# Supplementary Note: Edits to a Nanobody Facing an ACT Domain-Containing Protein

The target is an ACT domain-containing protein from an Actinomycetota bacterium; the binder is a nanobody. Structures and binding effects in this document are computational inferences, not observations. Numbering runs sequentially along each chain shown.

Target sequence: MREFTVTLANRPGQLAQLAKLLADHGVHLESLAAVALDGESIVRFLPQEPGLARRALDEAGLHYEEHPVLDTFVHGNTDALVELTEQLARAGVNIESMYLLHTNAEGRHFALIVDDTEAARSTLGT

Starting binder, the first parent sequence: QVQLVESGGGLVQAGGSLRLSCAASGRTDDINFLGWFRQAPGKERDIVAAIFKKSKDPYYADSVKGRFTISRDNAKNTVYLQMNSLKPEDTAVYYCNAKRISGGDLSGYDSWGQGTQVTVSS

Co-folded model of the target and the binder:
Amino acid sequence: MREFTVTLANRPGQLAQLAKLLADHGVHLESLAAVALDGESIVRFLPQEPGLARRALDEAGLHYEEHPVLDTFVHGNTDALVELTEQLARAGVNIESMYLLHTNAEGRHFALIVDDTEAARSTLGT
Amino acid sequence: QVQLVESGGGLVQAGGSLRLSCAASGRTDDINFLGWFRQAPGKERDIVAAIFKKSKDPYYADSVKGRFTISRDNAKNTVYLQMNSLKPEDTAVYYCNAKRISGGDLSGYDSWGQGTQVTVSS
Repeated sequence: MREFTVTLANRPGQLAQLAKLLADHGVHLESLAAVALDGESIVRFLPQEPGLARRALDEAGLHYEEHPVLDTFVHGNTDALVELTEQLARAGVNIESMYLLHTNAEGRHFALIVDDTEAARSTLGT
Repeated sequence: QVQLVESGGGLVQAGGSLRLSCAASGRTDDINFLGWFRQAPGKERDIVAAIFKKSKDPYYADSVKGRFTISRDNAKNTVYLQMNSLKPEDTAVYYCNAKRISGGDLSGYDSWGQGTQVTVSS
């Protein structure tokens, strides 16, 4: 799984055009976040078909970044997320992005983008 | 404007093969995506395989990798889908699709054929 980041002008219709590009190519999204900042929209998304998304963005001439995703499961209690984030902090790992993908009776499934994937994998036991 | 005409669909036994063709005519010099989608009853239309102008290798959906091959005859502006080792789950209407996506503007055009039925019997 990969995270894609695209920066758009923060104007009406810009996100709709990106969403249409992805949908017209048959890209299915696990998750998406769009945040407006200082006249820009920073769009981060997790496609189910990263190879298809990459080709569609390249063909459109859009600049994008890709980041590896670390998949982790947090067993369900109110303190599990605190424990996860503190564990990463103690390992010196910065969380760049975090997504809640799924919640079930046993806990929560997260996608993490971190500055040091191997350190994060080591400390989390993934 | 681009016109697309599909052919080659039909009824075939499981394990068999079909070759779909899609002839593109009209303003074909600005096409930067040419490919196949399919739609089974009660399901969404999904991509099968496609050729992107800027990519070296075609894209294939995971469900068809190793069984289907997309190719293009640039002289004829025709795209082909060779479908081998067909399974009943490949039963669908297959649509040819051509896109033009201009750089710096996500607006473009999206042209569809009328579809060709592929039926794979067990």

The modelled site spans two target helices and nearby loops. One helix offers Gln17, Leu21, Asp24 and His25; the other offers Leu52, Arg55 and Asp58, with Glu59 and Ala60 at its end. The surface thus mixes greasy patches with acidic ones. In the binder, Phe33 (CDR1) packs against His25, Phe52 and Tyr59 (CDR2) cover Leu52 and Arg55, Lys54 (CDR2) grips Asp58 and Glu59, and CDR3 lies along the first helix.

## 1. Positions 59, 103 and 110

Carrying isoleucine in place of Tyr59, leucine in place of Gly103 and serine in place of Asp110, the binder is predicted to form an interaction with the target that is far weaker than that of the parent sequence. In the parent, Tyr59 packs on the target's Gly51, Leu52 and Arg55, Gly103 grazes Ala60, and Asp110 sits near like-charged Asp24. The mutant has no reliable modelled placement. Losing the aromatic ring at 59 may contribute, but the edits are not separated.

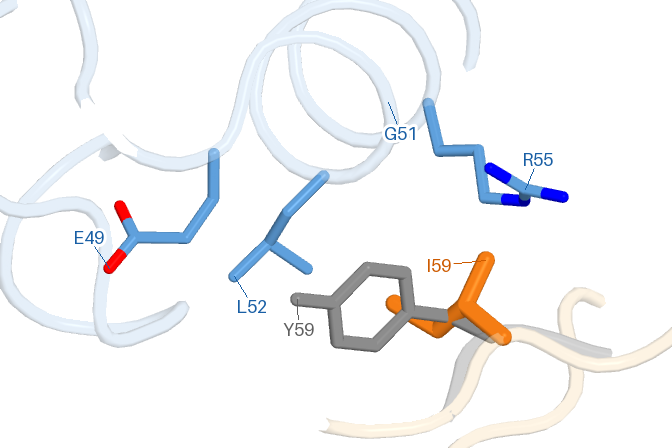
Isoleucine (orange) in place of Tyr59 (gray), laid onto the earlier pose, with target residues Glu49, Gly51, Leu52 and Arg55 in blue. In every panel, a dashed line is a polar contact in that particular model; the text goes by what most predictions agree on, which may be fewer bonds.

## 2. Positions 32, 54 and 110

Flagging lysine in place of Asn32, asparagine in place of Lys54 and tryptophan in place of Asp110: by prediction, probably far looser than the parent sequence. Lys54 normally bonds through its side chain to the backbone of the target's Asp58, and its own backbone bonds to Glu59, which Asn32 also touches. No trustworthy pose replaces these contacts. Asparagine's shorter, uncharged side chain is one plausible weakness beside this acidic pair.

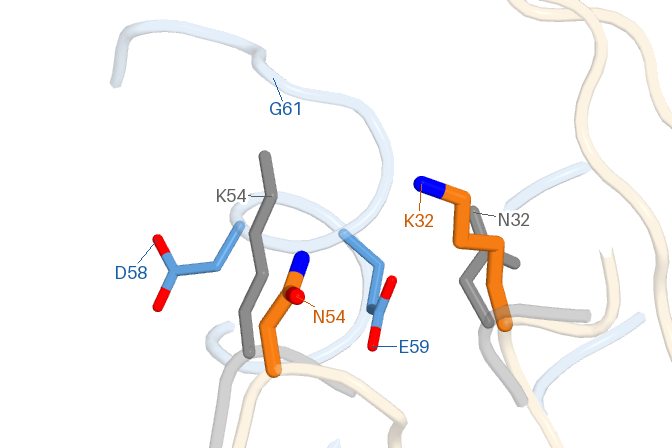
Asparagine in place of Lys54 and lysine in place of Asn32, with target residues Asp58, Glu59 and Gly61.

## 3. Positions 34, 52 and 107

Predicted affinity flag for the mutant with methionine in place of Leu34, tyrosine in place of Phe52 and aspartate in place of Ser107: strongly down. Only Phe52 has steady contacts in the parent, packing on the target's His25, Leu52, Arg55 and Glu59. Tyrosine keeps the ring but adds a polar hydroxyl, which may fit this packed spot poorly. The interface model is too uncertain to confirm that.

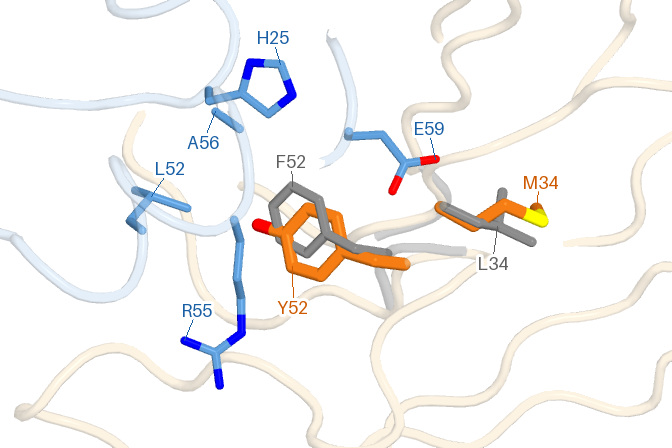
Tyrosine in place of Phe52 and methionine in place of Leu34, laid onto the earlier pose, with target residues His25, Leu52, Arg55, Ala56 and Glu59.

## 4. Positions 58 and 102

Carrying leucine in place of Pro58 and isoleucine in place of Ser102, the binder is predicted to form a far weaker interaction with the target than the parent sequence does. Both original residues sit at the margin: Pro58 (CDR2) brushes Arg55, and Ser102 (CDR3) brushes Ala60. Such slight contacts do not explain so large a predicted loss, and the mutant's own placement is unresolved.

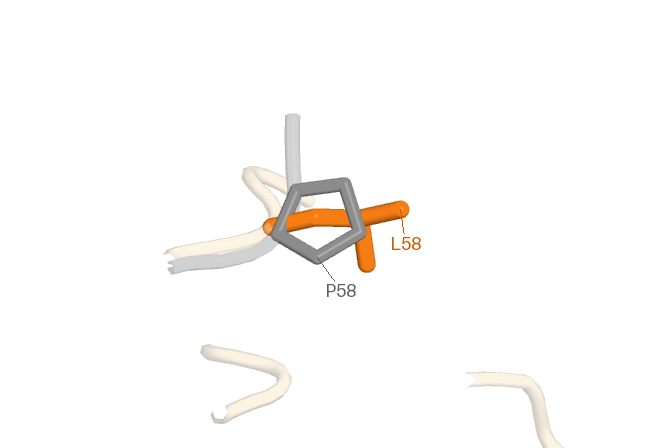
Leucine in place of Pro58, with no target residue close enough to be drawn.

## 5. Positions 33, 99 and 101

Flagging alanine in place of Phe33, tyrosine in place of Lys99 and valine in place of Ile101: the prediction is probably far looser than the parent sequence. Phe33 packs on the target's His25. Lys99 bonds to the backbone of Asp24 and lies against both Asp24 and His25, while Ile101 covers Leu21, His25 and Ala60. All three edits alter direct contacts, and alanine removes a whole ring, so lost packing is a reasonable inference. No dependable pose remains to apportion it.

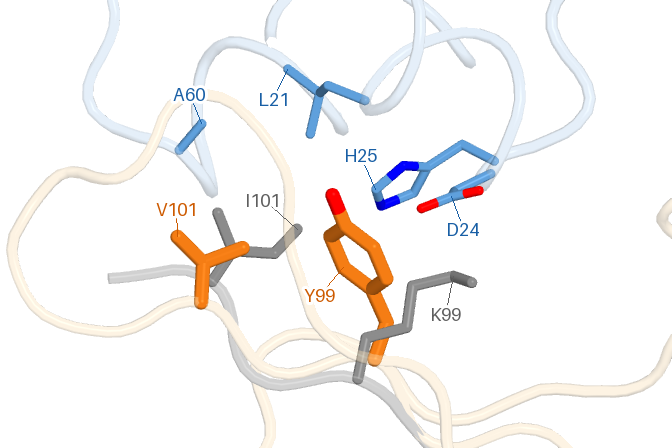
Tyrosine in place of Lys99 and valine in place of Ile101, laid onto the earlier pose, with target residues Leu21, Asp24, His25 and Ala60.

## 6. Positions 54 and 101

Predicted affinity flag for the mutant with arginine in place of Lys54 and serine in place of Ile101: strongly down. Arginine preserves the positive charge facing the target's Asp58 and Glu59, so charge alone does not account for the result. Serine is small and polar where Ile101 had packed on Leu21, His25 and Ala60, a likely mismatch. The model offers no settled arrangement for either newcomer.

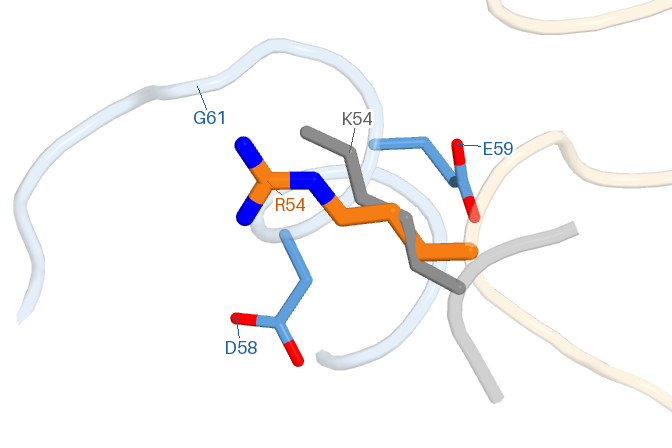
Arginine in place of Lys54, with target residues Asp58, Glu59 and Gly61.

## 7. Positions 108 and 110

Carrying phenylalanine in place of Gly108 and asparagine in place of Asp110, the binder is predicted to form a stronger interaction with the target than the parent sequence does. Gly108 had no steady contact; Phe108 packs on the target's Lys20, Leu21 and Asp24. Asp110 had faced Asp24 with like charge, whereas Asn110 hydrogen-bonds to it. New packing and relieved repulsion both fit the gain, which cannot be divided between them. Both edits carry forward into the new parent sequence.

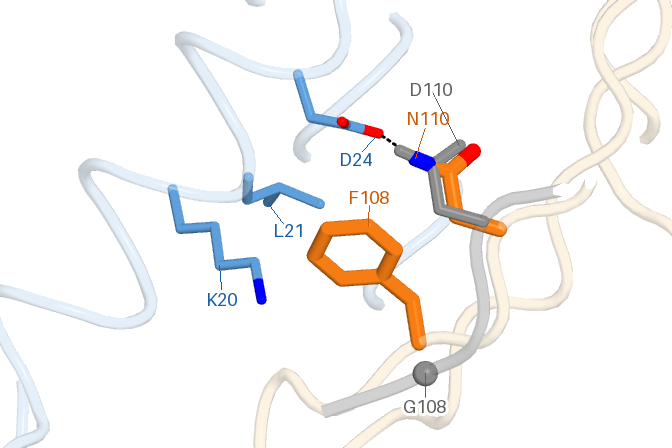
Phenylalanine in place of Gly108 and asparagine in place of Asp110, with target residues Lys20, Leu21 and Asp24.

## 8. Positions 32 and 105

Flagging lysine in place of Asn32 and proline in place of Asp105: by prediction, probably far looser than the parent sequence. Asn32 packs on the target's Glu59, where a lysine might look attractive on charge grounds, yet no convincing pose emerges. Asp105 only skims Gln17. Proline's rigidity could disturb the CDR3 loop, though the contacts cannot show this.

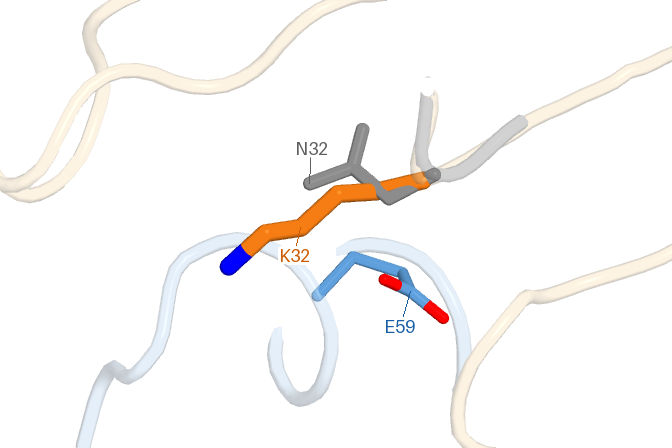
Lysine in place of Asn32, laid onto the earlier pose, with target residue Glu59.

## 9. Positions 53 and 110

Predicted affinity flag for the mutant with histidine in place of Lys53 and tyrosine in place of Asn110: strongly down. The backbone bond from position 53 to the target's Glu59 survives. Tyr110, however, makes no steady contact, so the hydrogen bond from Asn110 to Asp24 is gone, as is Lys99's bond to the backbone of Asp24. Lost polar contacts around Asp24 fit the direction, although new contacts elsewhere, including Gly103 with Ala60, leave the size unexplained.

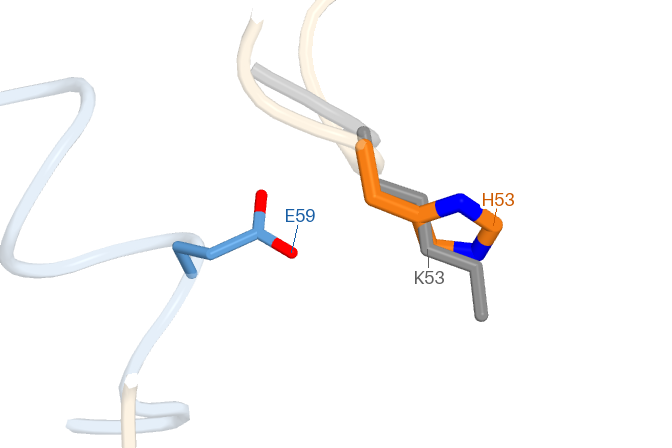
Histidine in place of Lys53, with target residue Glu59.

## 10. Positions 31, 99 and 105

Carrying alanine in place of Ile31, isoleucine in place of Lys99 and glycine in place of Asp105, the binder is predicted to form an interaction with the target that is stronger than that of the parent sequence. Ile99 gives up the lysine's hydrogen bond and salt bridge to Asp24 but still packs on Asp24 and His25. Position 31 touches nothing steadily before or after, and Gly105 lightly meets Leu21 and Ala60. The contacts do not reveal which edit helps. All three join the parent sequence.

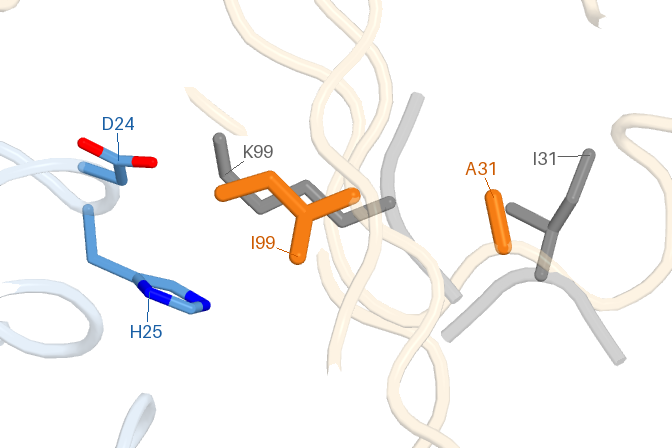
Isoleucine in place of Lys99 and alanine in place of Ile31, with target residues Asp24 and His25.

## 11. Positions 99, 101 and 105

Flagging phenylalanine in place of Ile99, valine in place of Ile101 and glutamate in place of Gly105: the prediction is probably looser than the parent sequence. Phe99 moves its packing from the target's Asp24 and His25 to Leu21 and His25. Val101 keeps Ala60 but loses Glu59, consistent with its smaller side chain. Glu105 gains a salt bridge to Arg11, which evidently does not offset the modelled losses.

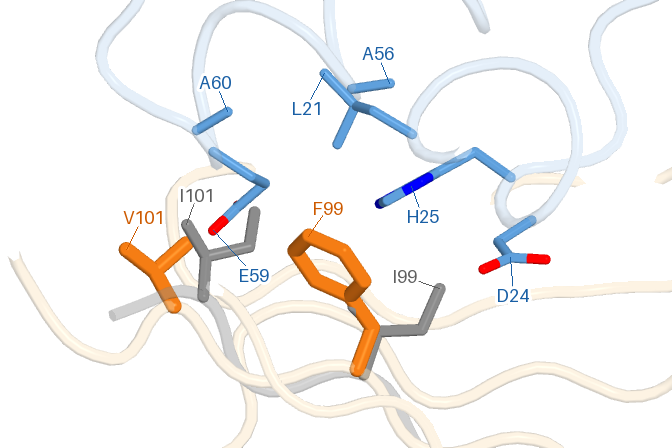
Valine in place of Ile101 and phenylalanine in place of Ile99, with target residues Leu21, Asp24, His25, Ala56, Glu59 and Ala60.

## 12. Positions 59 and 106

Predicted affinity flag for the mutant with glutamate in place of Tyr59 and asparagine in place of Leu106: strongly down. Tyr59 packs on the target's Leu52, and Leu106 (CDR3) packs on Gln17, Leu18 and Leu62. Both edits place polar or charged groups against greasy leucines, a likely reason for the fall. With no firm pose, their shares stay unknown.

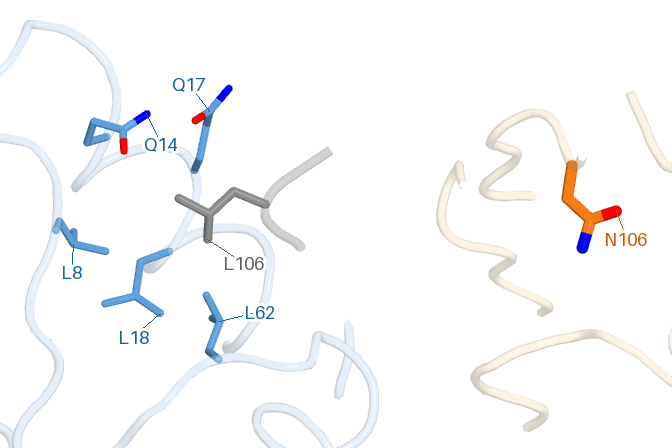
Asparagine in place of Leu106, laid onto the earlier pose, with target residues Leu8, Gln14, Gln17, Leu18 and Leu62.

## 13. Positions 59 and 110

Carrying tryptophan in place of Tyr59 and aspartate in place of Asn110, the binder is predicted to form an interaction with the target that roughly matches that of the parent sequence. Trp59 retains Leu52 and adds Arg55. Asp110 swaps the hydrogen bond to Asp24 for like charge beside it, but also forms a salt bridge to Lys20. These gains and losses may offset each other. The parent sequence is kept, with Tyr59 and Asn110.

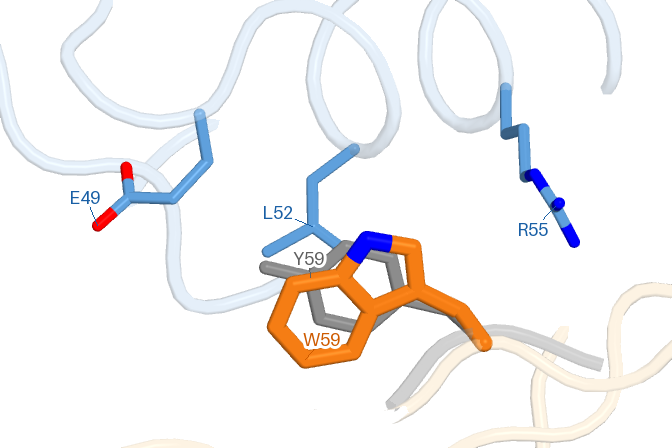
Tryptophan in place of Tyr59, with target residues Glu49, Leu52 and Arg55.

## 14. Positions 54 and 57

Flagging asparagine in place of Lys54 and glutamate in place of Asp57: by prediction, probably far looser than the parent sequence. Glu57 keeps the backbone bond to the target's Arg55. Asn54 has no steady contact, so the bonds to Asp58 and Glu59 disappear, and the whole binder adopts a different pose. The lost lysine anchor is a plausible cause, though the paired edit prevents certainty.

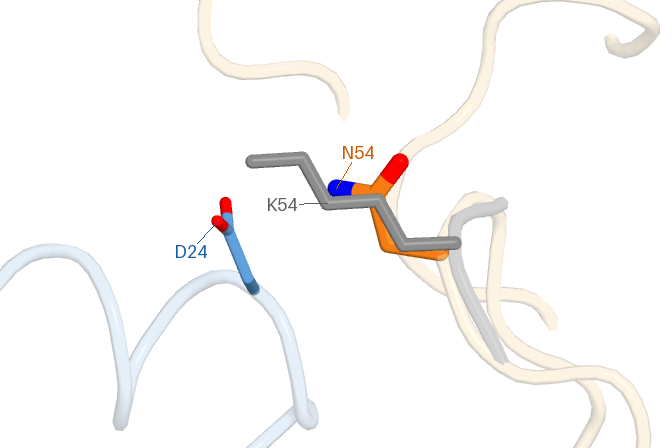
Asparagine in place of Lys54, with the old binder laid onto the new pose and target residue Asp24.

## 15. Positions 32, 97 and 99

Predicted affinity flag for the mutant with phenylalanine in place of Asn32, phenylalanine in place of Asn97 and lysine in place of Ile99: strongly down. Asn32 hydrogen-bonds to the target's Glu59, which phenylalanine's side chain cannot do. Asn97 only grazes Asp24. Lys99 was present in earlier parents, so it is unlikely to explain the whole drop alone. The pose is again unresolved.

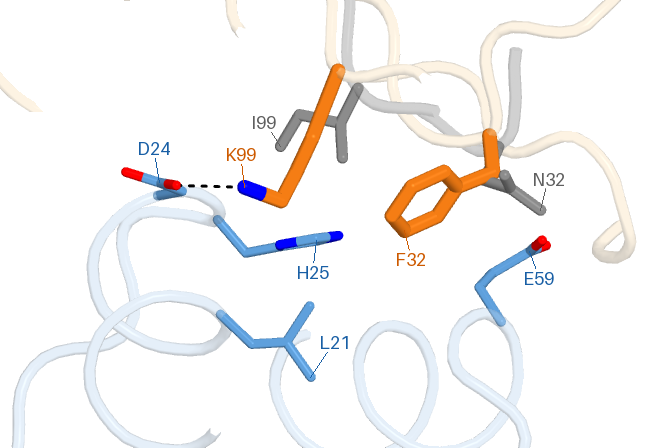
Lysine in place of Ile99 and phenylalanine in place of Asn32, with target residues Leu21, Asp24, His25 and Glu59.

## 16. Positions 33 and 99

Carrying tyrosine in place of Phe33 and aspartate in place of Ile99, the binder is predicted to form an interaction with the target that is far weaker than that of the parent sequence. Phe33 packs on His25, and Ile99 on Asp24 and His25. Aspartate at 99 would put negative charge beside Asp24, so repulsion is a likely contributor. The tyrosine's effect is not isolated, and no secure pose is found.

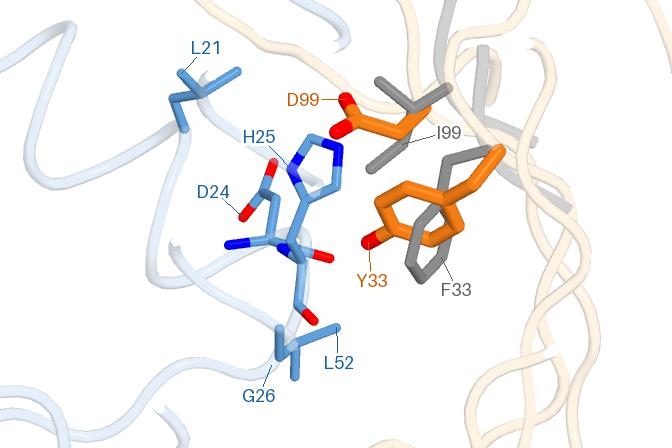
Tyrosine in place of Phe33 and aspartate in place of Ile99, laid onto the earlier pose, with target residues Leu21, Asp24, His25, Gly26 and Leu52.

## 17. Positions 53 and 54

Flagging arginine in place of Lys53 and proline in place of Lys54: the prediction is probably far looser than the parent sequence. Position 53 contributes a backbone bond to the target's Glu59. Proline's side chain cannot replace the hydrogen bond from Lys54 to the backbone of Asp58, a probable part of the loss. The modelled position of the mutant is too unsure to say more.

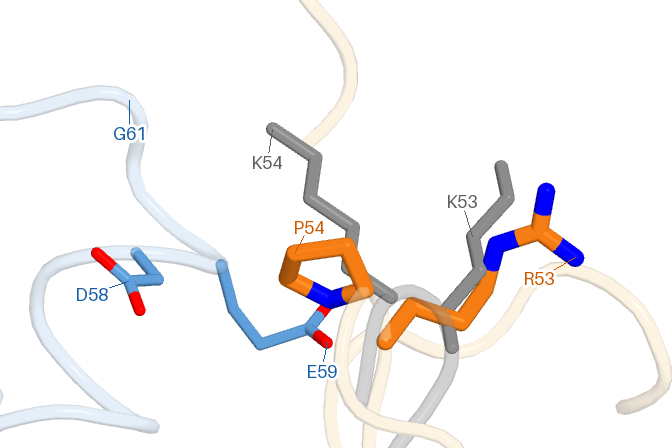
Proline in place of Lys54 and arginine in place of Lys53, laid onto the earlier pose, with target residues Asp58, Glu59 and Gly61.

## 18. Positions 33, 53 and 105

Predicted affinity flag for the mutant with tryptophan in place of Phe33, arginine in place of Lys53 and arginine in place of Gly105: strongly down. Phe33 packs on the target's His25, and Gly105 lies lightly against Leu21 and Ala60. Tryptophan stays aromatic but is larger, and arginine is far bulkier than glycine, so crowding is possible. Without a credible pose, it remains a guess.

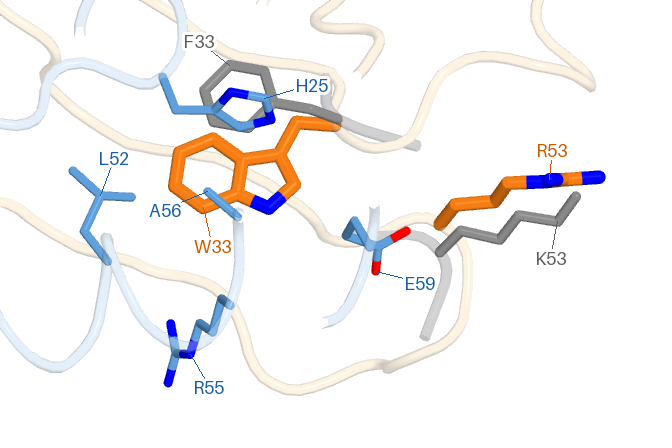
Tryptophan in place of Phe33 and arginine in place of Lys53, laid onto the earlier pose, with target residues His25, Leu52, Arg55, Ala56 and Glu59.

## Overall best design

The parent sequence from mutant 10 remains the best. It carries Ala31, Ile99, Gly105, Phe108 and Asn110, and is predicted to bind far more tightly than the starting binder.

Final binder: QVQLVESGGGLVQAGGSLRLSCAASGRTDDANFLGWFRQAPGKERDIVAAIFKKSKDPYYADSVKGRFTISRDNAKNTVYLQMNSLKPEDTAVYYCNAIRISGGGLSFYNSWGQGTQVTVSS

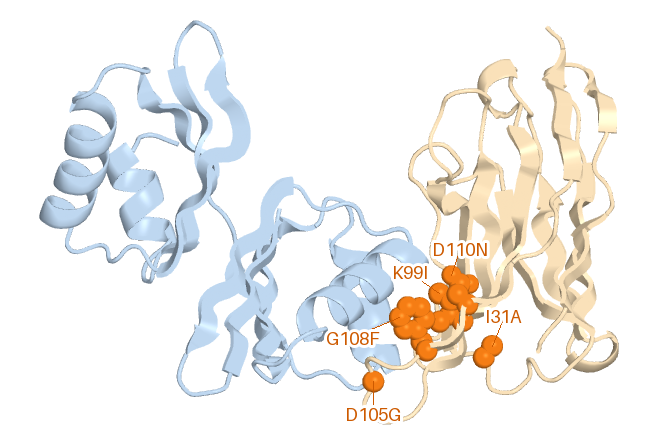
The whole final complex, with the target in pale blue, the binder in pale orange and the side chains that differ from the start as orange spheres.

## What this target wants from a binder

The predictions favor a binder that combines greasy packing with a few well-placed polar contacts. Against His25, they favor phenylalanine at position 33; alanine, tyrosine and tryptophan all accompany large losses. Around Leu52 and Arg55, Phe52 and an aromatic residue at 59 look suitable: tryptophan roughly holds level there, while isoleucine and glutamate appear in failing mutants.

At the acidic end of the second helix, Lys54 seems hard to replace. Asparagine, arginine and proline all coincide with large losses, so positive charge alone is not enough. Asn32 likewise fares better than lysine or phenylalanine near Glu59.

Along the first helix, the final model uses Ile99, Ile101, Leu106 and Phe108 for packing. Aspartate at 99 and polar replacements at 101 or 106 look unwise. At 105, glycine is the favored choice over the charged or rigid residues tried. Asn110 suits Asp24, but aspartate there can be tolerated when Lys20 is engaged, at least alongside Trp59.

Nearly all of these lessons come from edits made together, so they are leanings rather than isolated effects. The safest reading is to preserve the aromatic and greasy contacts, keep Lys54, and avoid placing unpaired negative charge beside Asp24.